# Mutating a nanobody against archaeal adenosylmethionine decarboxylase

The target is an archaeal adenosylmethionine decarboxylase: MKIKKLHGLGNHLMLDGYSEAEIHNTMFIENILMGIVKQVKMNAISKPLVINHTADDNLESGITGVIILAESSITIHTYPNKKWFTLDIYSCNEFDIGSAINFLVDKLKVTKYKKQIIMRGEDI

The starting nanobody, numbered sequentially along the chain: QVQLVESGGGLVQPGGSLRLSCVDSRSSFRYYYLNWYRQAPGKERELVAALLSDDFTEYADSVKGRFTISRDNAKNTVYLQMRDLKPEDTAVYYCNLESIFPGGDSPWGQGTQVTVSS

Backbone model:
Amino acid sequence: MKIKKLHGLGNHLMLDGYSEAEIHNTMFIENILMGIVKQVKMNAISKPLVINHTADDNLESGITGVIILAESSITIHTYPNKKWFTLDIYSCNEFDIGSAINFLVDKLKVTKYKKQIIMRGEDI
Amino acid sequence: QVQLVESGGGLVQPGGSLRLSCVDSRSSFRYYYLNWYRQAPGKERELVAALLSDDFTEYADSVKGRFTISRDNAKNTVYLQMRDLKPEDTAVYYCNLESIFPGGDSPWGQGTQVTVSS
């Protein structure tokens, strides 16, 4: 068994899916970001930044939200006209991925999703 | 040094109901979680209910379906509606604003006693 040196335990959760929630609403997305921070038991070091972007193609219009945590970040991109979102939780600390997914599926009223989990920070 | 003020506690029979209130006339609730905790004698303080918005509530498993947290923005008041009370719900109940920021202000109330006894 070969053990690689770690520079830090860095789990990256990527969650993509369809949502029936109010993903066009900036305050709702701000609440999602604050809620997931509590769910993963971390601390924000910035206010959430949530910006509605209008694209030439309305199918590409939506919200980008970011919240910076002490050793982590959470981002979300929504496409309300597609009922679609992508979300990332990258942390240098361990967090309960299952609880995070359950919270998001519930609060975003997710109907279908795909997840990827990648460990970061292995030596090269 | 006026913080949060809880009220509505008291003595109630098993199966009864109480509504706790918590008033804060000086603060913005933005970037805070609104919490109710309780502490029974000889036990650690435990989270009972949390509210971020009307759609974003959480409850301890022991109170799900019986307790409801809510807020009245016009009165800057947080409520805990407790139904079907049981002896194990006996505790001092505390209101708390929990900052999302490390080292942020997270004020507590003085607590209100709830006693469930026949």
């Amino acid at each position: 068994m070969k053990i690689k040196k770690l520079h830090g335990l860095g789990n990256h959760l990527m969650l993509d899916g369809y949502s029936e929630a109010e993903i066009h609403n900036t305050m709702f997305i701000e609440n999602i970001l604050m809620g997931i921070v509590k769910q993963v038991k971390m601390n924000a070091i910035s206010k959430p930044l949530v910006i509605n972007h209008t694209a030439d193609d309305n199918l590409e219009s939506g919200i980008t939200g970011v919240i910076i945590l002490a050793e982590s970040s959470i981002t979300i991109h929504t496409y309300p006209n597609k009922k679609w979102f992508t979300l990332d939780i990258y942390s240098c600390n361990e967090f309960d991925i299952g609880s995070a997914i359950n919270f998001l599926v519930d609060k975003l009223k997710v109907t279908k999703y795909k997840k990827q989990i990648i460990m970061r920070g292995e030596d090269i | 040094q006026v913080q949060l003020v809880e009220s509505g506690g008291g003595l109630v029979q098993p199966g009864g109901s109480l509504r706790l209130s918590c008033v804060d006339s000086r603060s913005s609730f933005r970037y805070y979680y609104l919490n109710w905790y309780r502490q029974a004698p000889g036990k650690e303080r435990e989270l009972v209910a949390a509210l971020l918005s009307d759609d974003f509530t959480e409850y301890a498993d022991s109170v799900k379906g019986r307790f409801t947290i809510s807020r009245d923005n016009a009165k800057n008041t947080v409520y805990l509606q407790m139904r079907d009370l049981k002896p194990e719900d006996t505790a001092v109940y505390y209101c708390n604003l929990e900052s999302i920021f490390p080292g942020g202000d997270s004020p507590w109330g003085q607590g209100t006693q709830v006693t469930v006894s026949s």

Every structure and outcome here reflects a computer model's view of the interface, not a measurement.

## Round 1: I100Y/S106D

In CDR3, I100 rests against target M34 and A44 and shares a backbone hydrogen bond with A44; S106 has no steady partner. Introduce I100Y/S106D and predicted binding improves, making this the current lead.

Y100 reaches target V37 and P48 as well, and hydrogen-bonds to the S46 backbone instead, while binder Y31 loses P48. D106 makes no steady contact. The wider packing may help, but the two mutations cannot be separated.

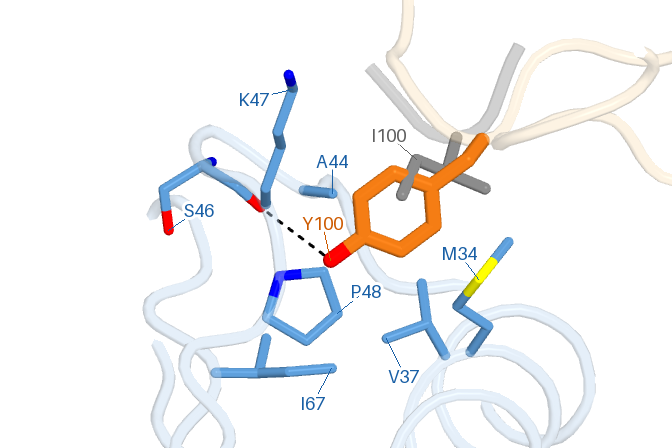
I100Y beside target M34, V37, A44, S46 and P48, with the old side chain gray, the new one orange and target residues blue. Here and below, any dashes link polar atoms that lie close in one sampled model; the discussion ignores those that don't recur across predictions.

## Round 2: F56I/Y100I

F56 in CDR2 sits among target F28, N31, I32, F103 and K107, and Y100 covers the patch around target M34. The F56I/Y100I variant shows a loss in computed affinity.

It cannot be placed reliably on the target. Isoleucine may fill the F56 site poorly, though the reversion at 100 could also contribute.

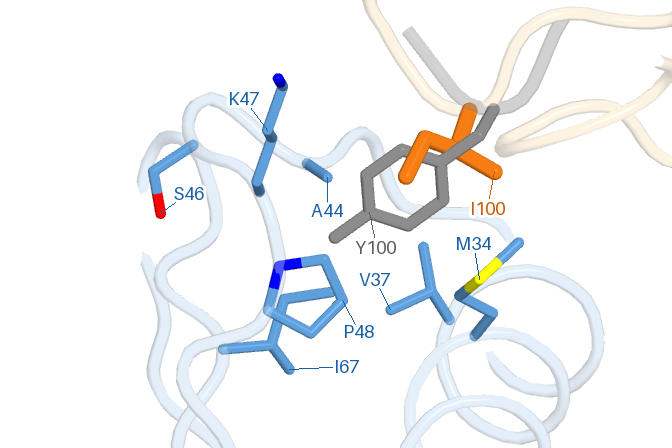
Y100I near target M34, V37, A44 and P48.

## Round 3: F56W

Now F56 alone changes, in its largely hydrophobic site on the target's helices. Versus the current lead, F56W is predicted to be the weaker binder.

No trustworthy pose emerges. Tryptophan is still aromatic, so its larger ring system may simply be the wrong shape.

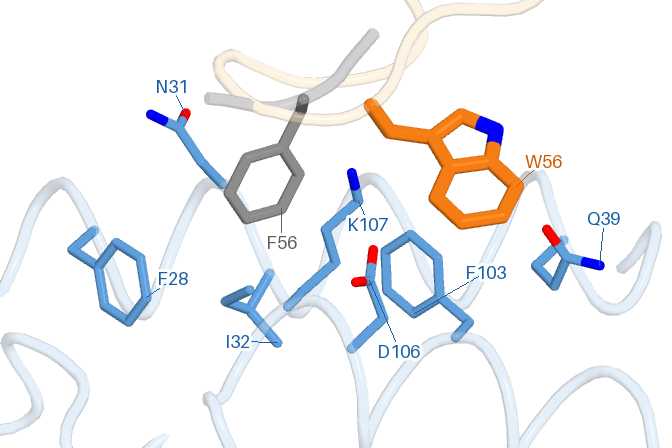
F56W among target F28, N31, I32, F103 and K107.

## Round 4: Y100I/P102G

Y100 lies against target M34, V37, A44 and P48, and nearby P102 against target N43 and A44. In the Y100I/P102G mutant, modelled binding is enhanced. The current lead is now the starting sequence plus P102G/S106D.

I100 recovers its backbone bond to target A44, and G102 only grazes target N43. Binder R30, Y31 and Y33 gain contacts with target E30, P48 and K38 respectively, while binder L52 leaves target N31 and M34. Removing the rigid proline may let the loops settle better, although this round does not isolate it.

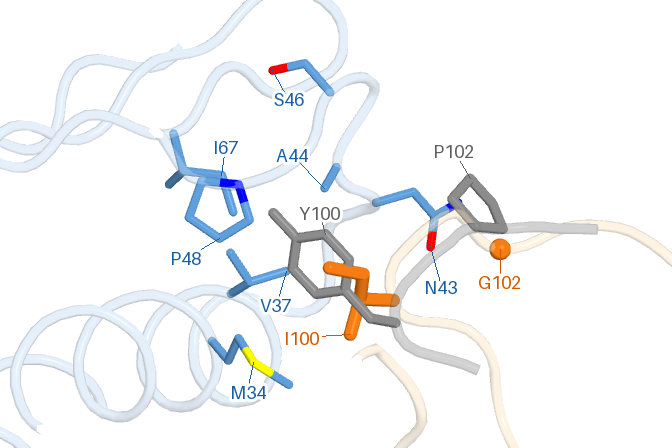
Y100I/P102G beside target M34, N43 and A44.

## Round 5: E98Y/G102A

E98 in CDR3 forms a salt bridge with target K38, and G102 skims target N43. With E98Y/G102A, what you get is a steep decline in predicted binding.

The pose is too uncertain to read. Tyrosine cannot supply the negative charge that pairs with lysine, a likely cost, and alanine may also constrain the loop.

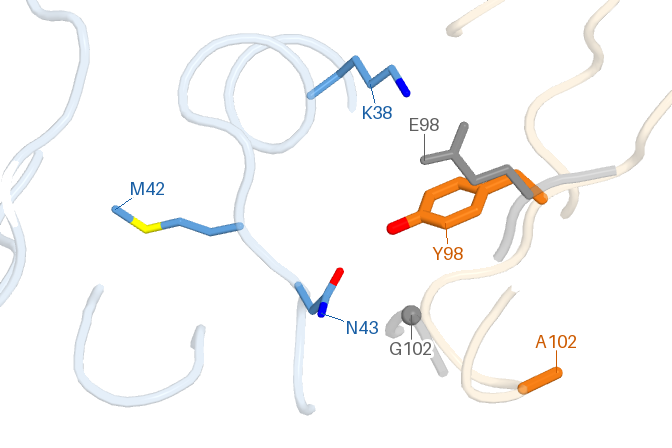
E98Y/G102A laid onto the earlier design's pose, with target K38, M42 and N43.

## Round 6: E58D

E58 in CDR2 hydrogen-bonds to target Q39. Modelled against the target, E58D gives essentially no change in affinity, and the current lead keeps E58.

Aspartate, one methylene shorter, has no lasting contact, which suggests that this hydrogen bond contributes little.

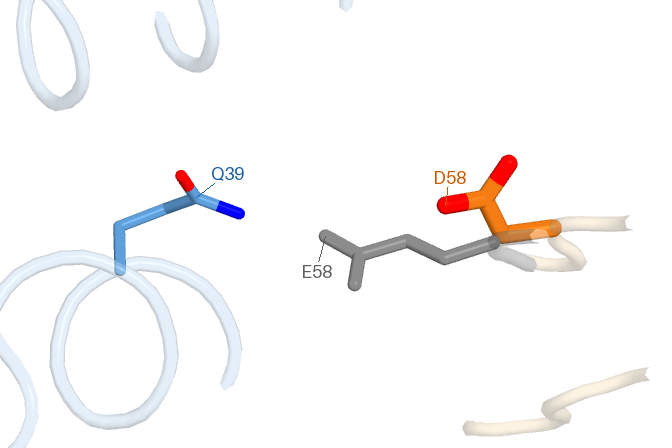
E58D with target Q39.

## Round 7: S53G/G102P

S53 in CDR2 leans on target N31, while G102 hardly meets target N43. S53G/G102P is expected to bind more weakly than the current lead.

Proline packs against target N43 and binder L52 regains target M34, but G53 nearly loses target N31. Binder R30 and D55 both lose hydrogen bonds to N31, and R30 stops packing against target E30. Loosening that network plausibly outweighs the gains; either mutation could be responsible.

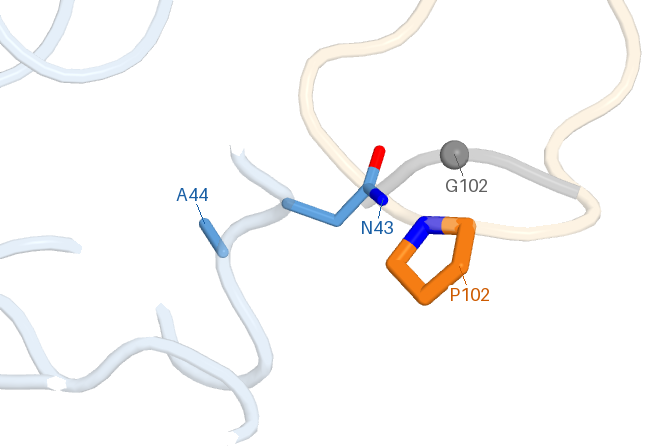
G102P beside target N43 and A44.

## Round 8: L52Q

L52 in CDR2 lies against target K38. In the L52Q mutant, predicted binding is roughly preserved, and the mutation is not carried forward.

Glutamine brushes target M34, G35, K38, Q39 and F103. Binder Y31 gains packing with target E30, and binder E58 loses its bond to Q39. Leucine's packing seems dispensable.

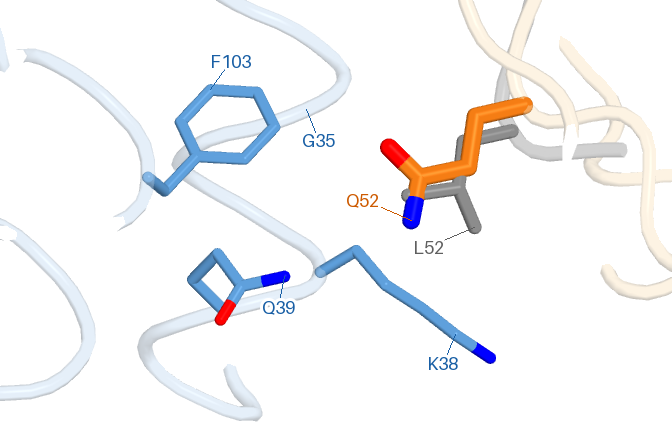
L52Q near target G35, K38, Q39 and F103.

## Round 9: R30S/Y31F

In CDR1, R30 packs and forms a salt bridge with target E30, and hydrogen-bonds to target N31. Binder Y31 also bonds to E30 and lies on target M34, K47 and P48. Introduce R30S/Y31F and computed binding falls sharply.

F31 keeps the ring packing but not the hydrogen bond, S30 has no stable partner, and binder D55 loses its bond to N31. The polar contacts therefore look important, though the cost cannot be divided between the mutations.

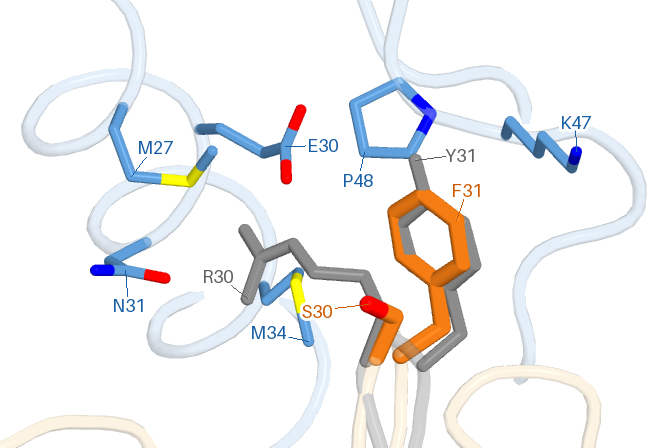
R30S/Y31F with target E30, N31, M34, K47 and P48.

## Round 10: F56Y

This adds a hydroxyl to the ring that contacts target F28, N31, I32, F103 and K107. For F56Y, the prediction is a loss in affinity.

Y56 retains only F103 and K107, and binder D55 loses its bond to target N31. The hydroxyl probably displaces the ring. Together with isoleucine and tryptophan, this suggests a site closely matched to phenylalanine.

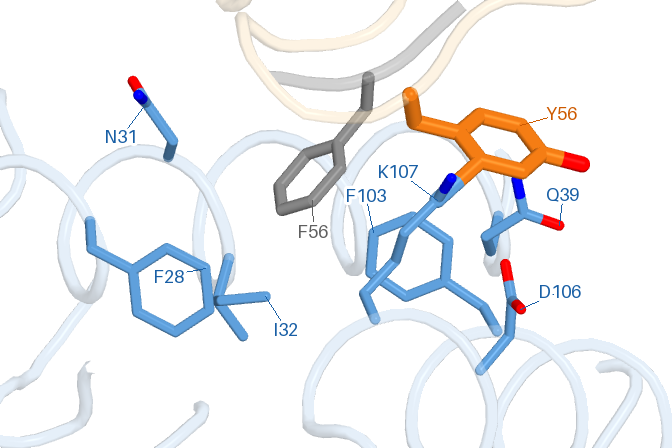
F56Y among target F28, N31, I32, F103 and K107.

## Round 11: R30S/G102P

Binder R30 engages target E30 and N31, and G102 lightly touches target N43. Against the current lead, R30S/G102P is predicted to be much the weaker binder.

There is no dependable pose to inspect. Both variants containing R30S fare very poorly, which points to the arginine, but neither changes it alone.

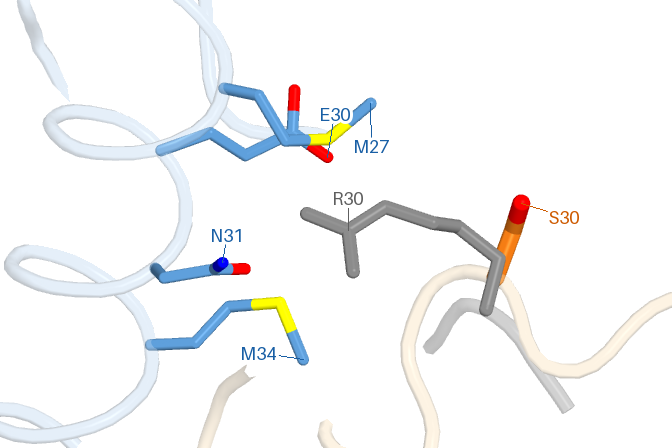
R30S near target M27, E30, N31 and M34.

## Round 12: I100G

I100 covers target M34 and A44 and pairs with the A44 backbone. In the I100G mutant, modelled binding is greatly diminished.

The nanobody's placement becomes uncertain. Glycine could in principle keep the backbone bond, so the likely costs are lost hydrophobic packing and a floppier loop.

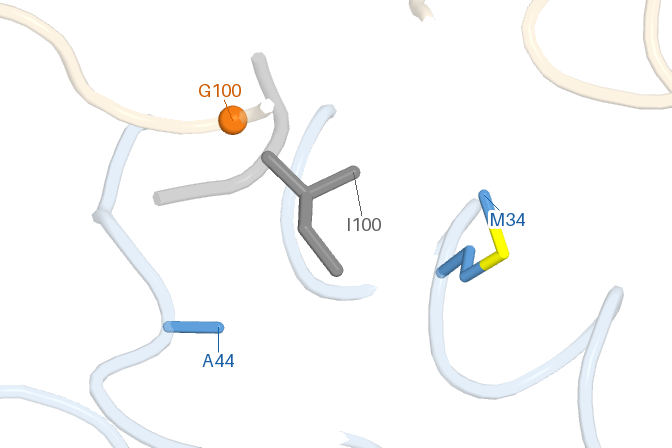
I100G laid onto the earlier design's pose, with target M34 and A44.

## Round 13: Y33F/L52N

Y33 in CDR1 packs against target M34 and K38 and hydrogen-bonds to their backbones; L52 also touches K38. Y33F/L52N brings a large decline in predicted binding.

The new contacts cannot be assigned with confidence. Since position 52 tolerates glutamine, the missing tyrosine hydroxyl is the stronger suspect, though the shorter asparagine may carry its own cost.

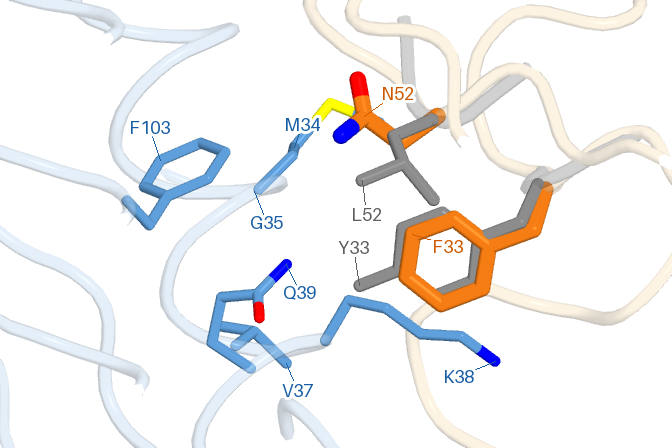
Y33F/L52N laid onto the earlier design's pose, with target M34, G35 and K38.

## Round 14: F29D

F29 in CDR1 has no consistent contact with the target. The F29D variant shows a gain in computed affinity and becomes the current lead.

D29 has none either, so direct contacts do not explain the result. Binder R30, Y31 and D55 gain packing with target M27, E30 and N31 respectively, perhaps because the loops sit slightly differently.

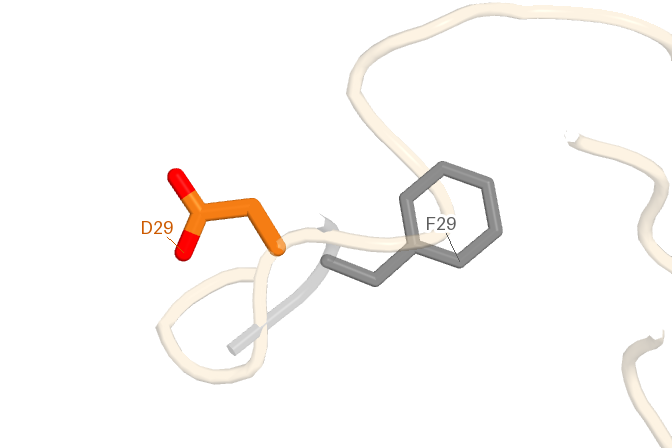
F29D, with no target residue close enough to be drawn.

## Round 15: I100L/F101Y

I100 contacts target M34 and A44, and its CDR3 neighbor F101 lies along the target loop from A44 to K47. Versus the current lead, I100L/F101Y is expected to be the weaker binder.

L100 keeps the backbone bond and adds target V37 and I67, while Y101 loses target I45. Binder N35 and A50 gain contacts with target K38, and binder S53 trades packing for a hydrogen bond to target N31. However, binder R30 and Y33 lose their bonds to N31 and the K38 backbone respectively. The extra packing may come at the expense of better-placed polar contacts.

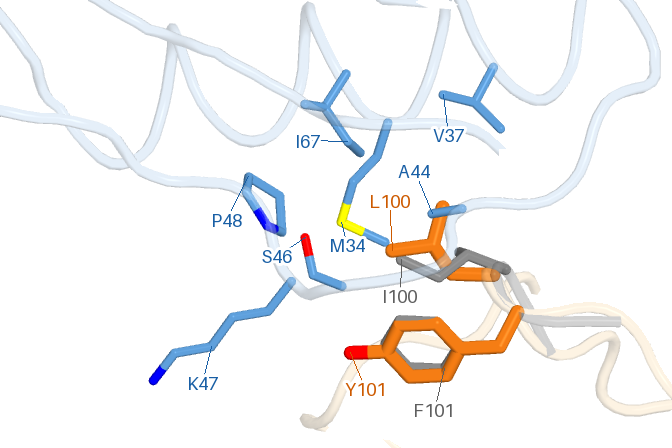
I100L/F101Y beside target M34, V37, A44, K47 and I67.

## What this target wants from a binder

The best design overall is the round 14 lead, carrying F29D/P102G/S106D: QVQLVESGGGLVQPGGSLRLSCVDSRSSDRYYYLNWYRQAPGKERELVAALLSDDFTEYADSVKGRFTISRDNAKNTVYLQMRDLKPEDTAVYYCNLESIFGGGDDPWGQGTQVTVSS

Its predicted binding is far better than the starting nanobody's, with moderate confidence in the modelled interface.

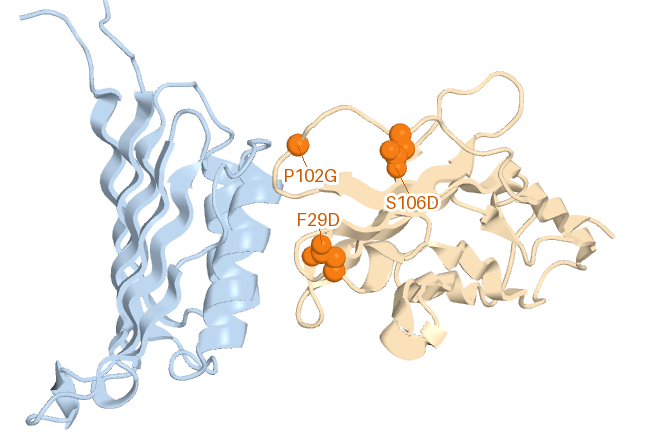
The final complex, with the target pale blue, the binder pale orange and side chains that differ from the start as orange spheres.

None of the retained mutations makes a substantial contact, so the predictions favor keeping the contact residues and adjusting the loops around them, with aspartate at 29 and probably glycine at 102. S106D is never tested alone.

For packing, they favor phenylalanine at binder position 56 and a sizeable hydrophobic side chain at 100, where isoleucine and tyrosine both appear in leads, with F101 along the target loop. For polar contacts, they favor binder R30 and Y31 at target E30, binder Y33 at the target's M34 and K38 backbone, and binder E98 opposite the K38 charge. The evidence for these polar residues and F101 comes only from paired mutations. Binder positions 52 and 58 look more forgiving.

The predictions argue against reshaping F56, placing glycine at 100, or stripping the charges and hydroxyls that engage target E30, N31 and K38.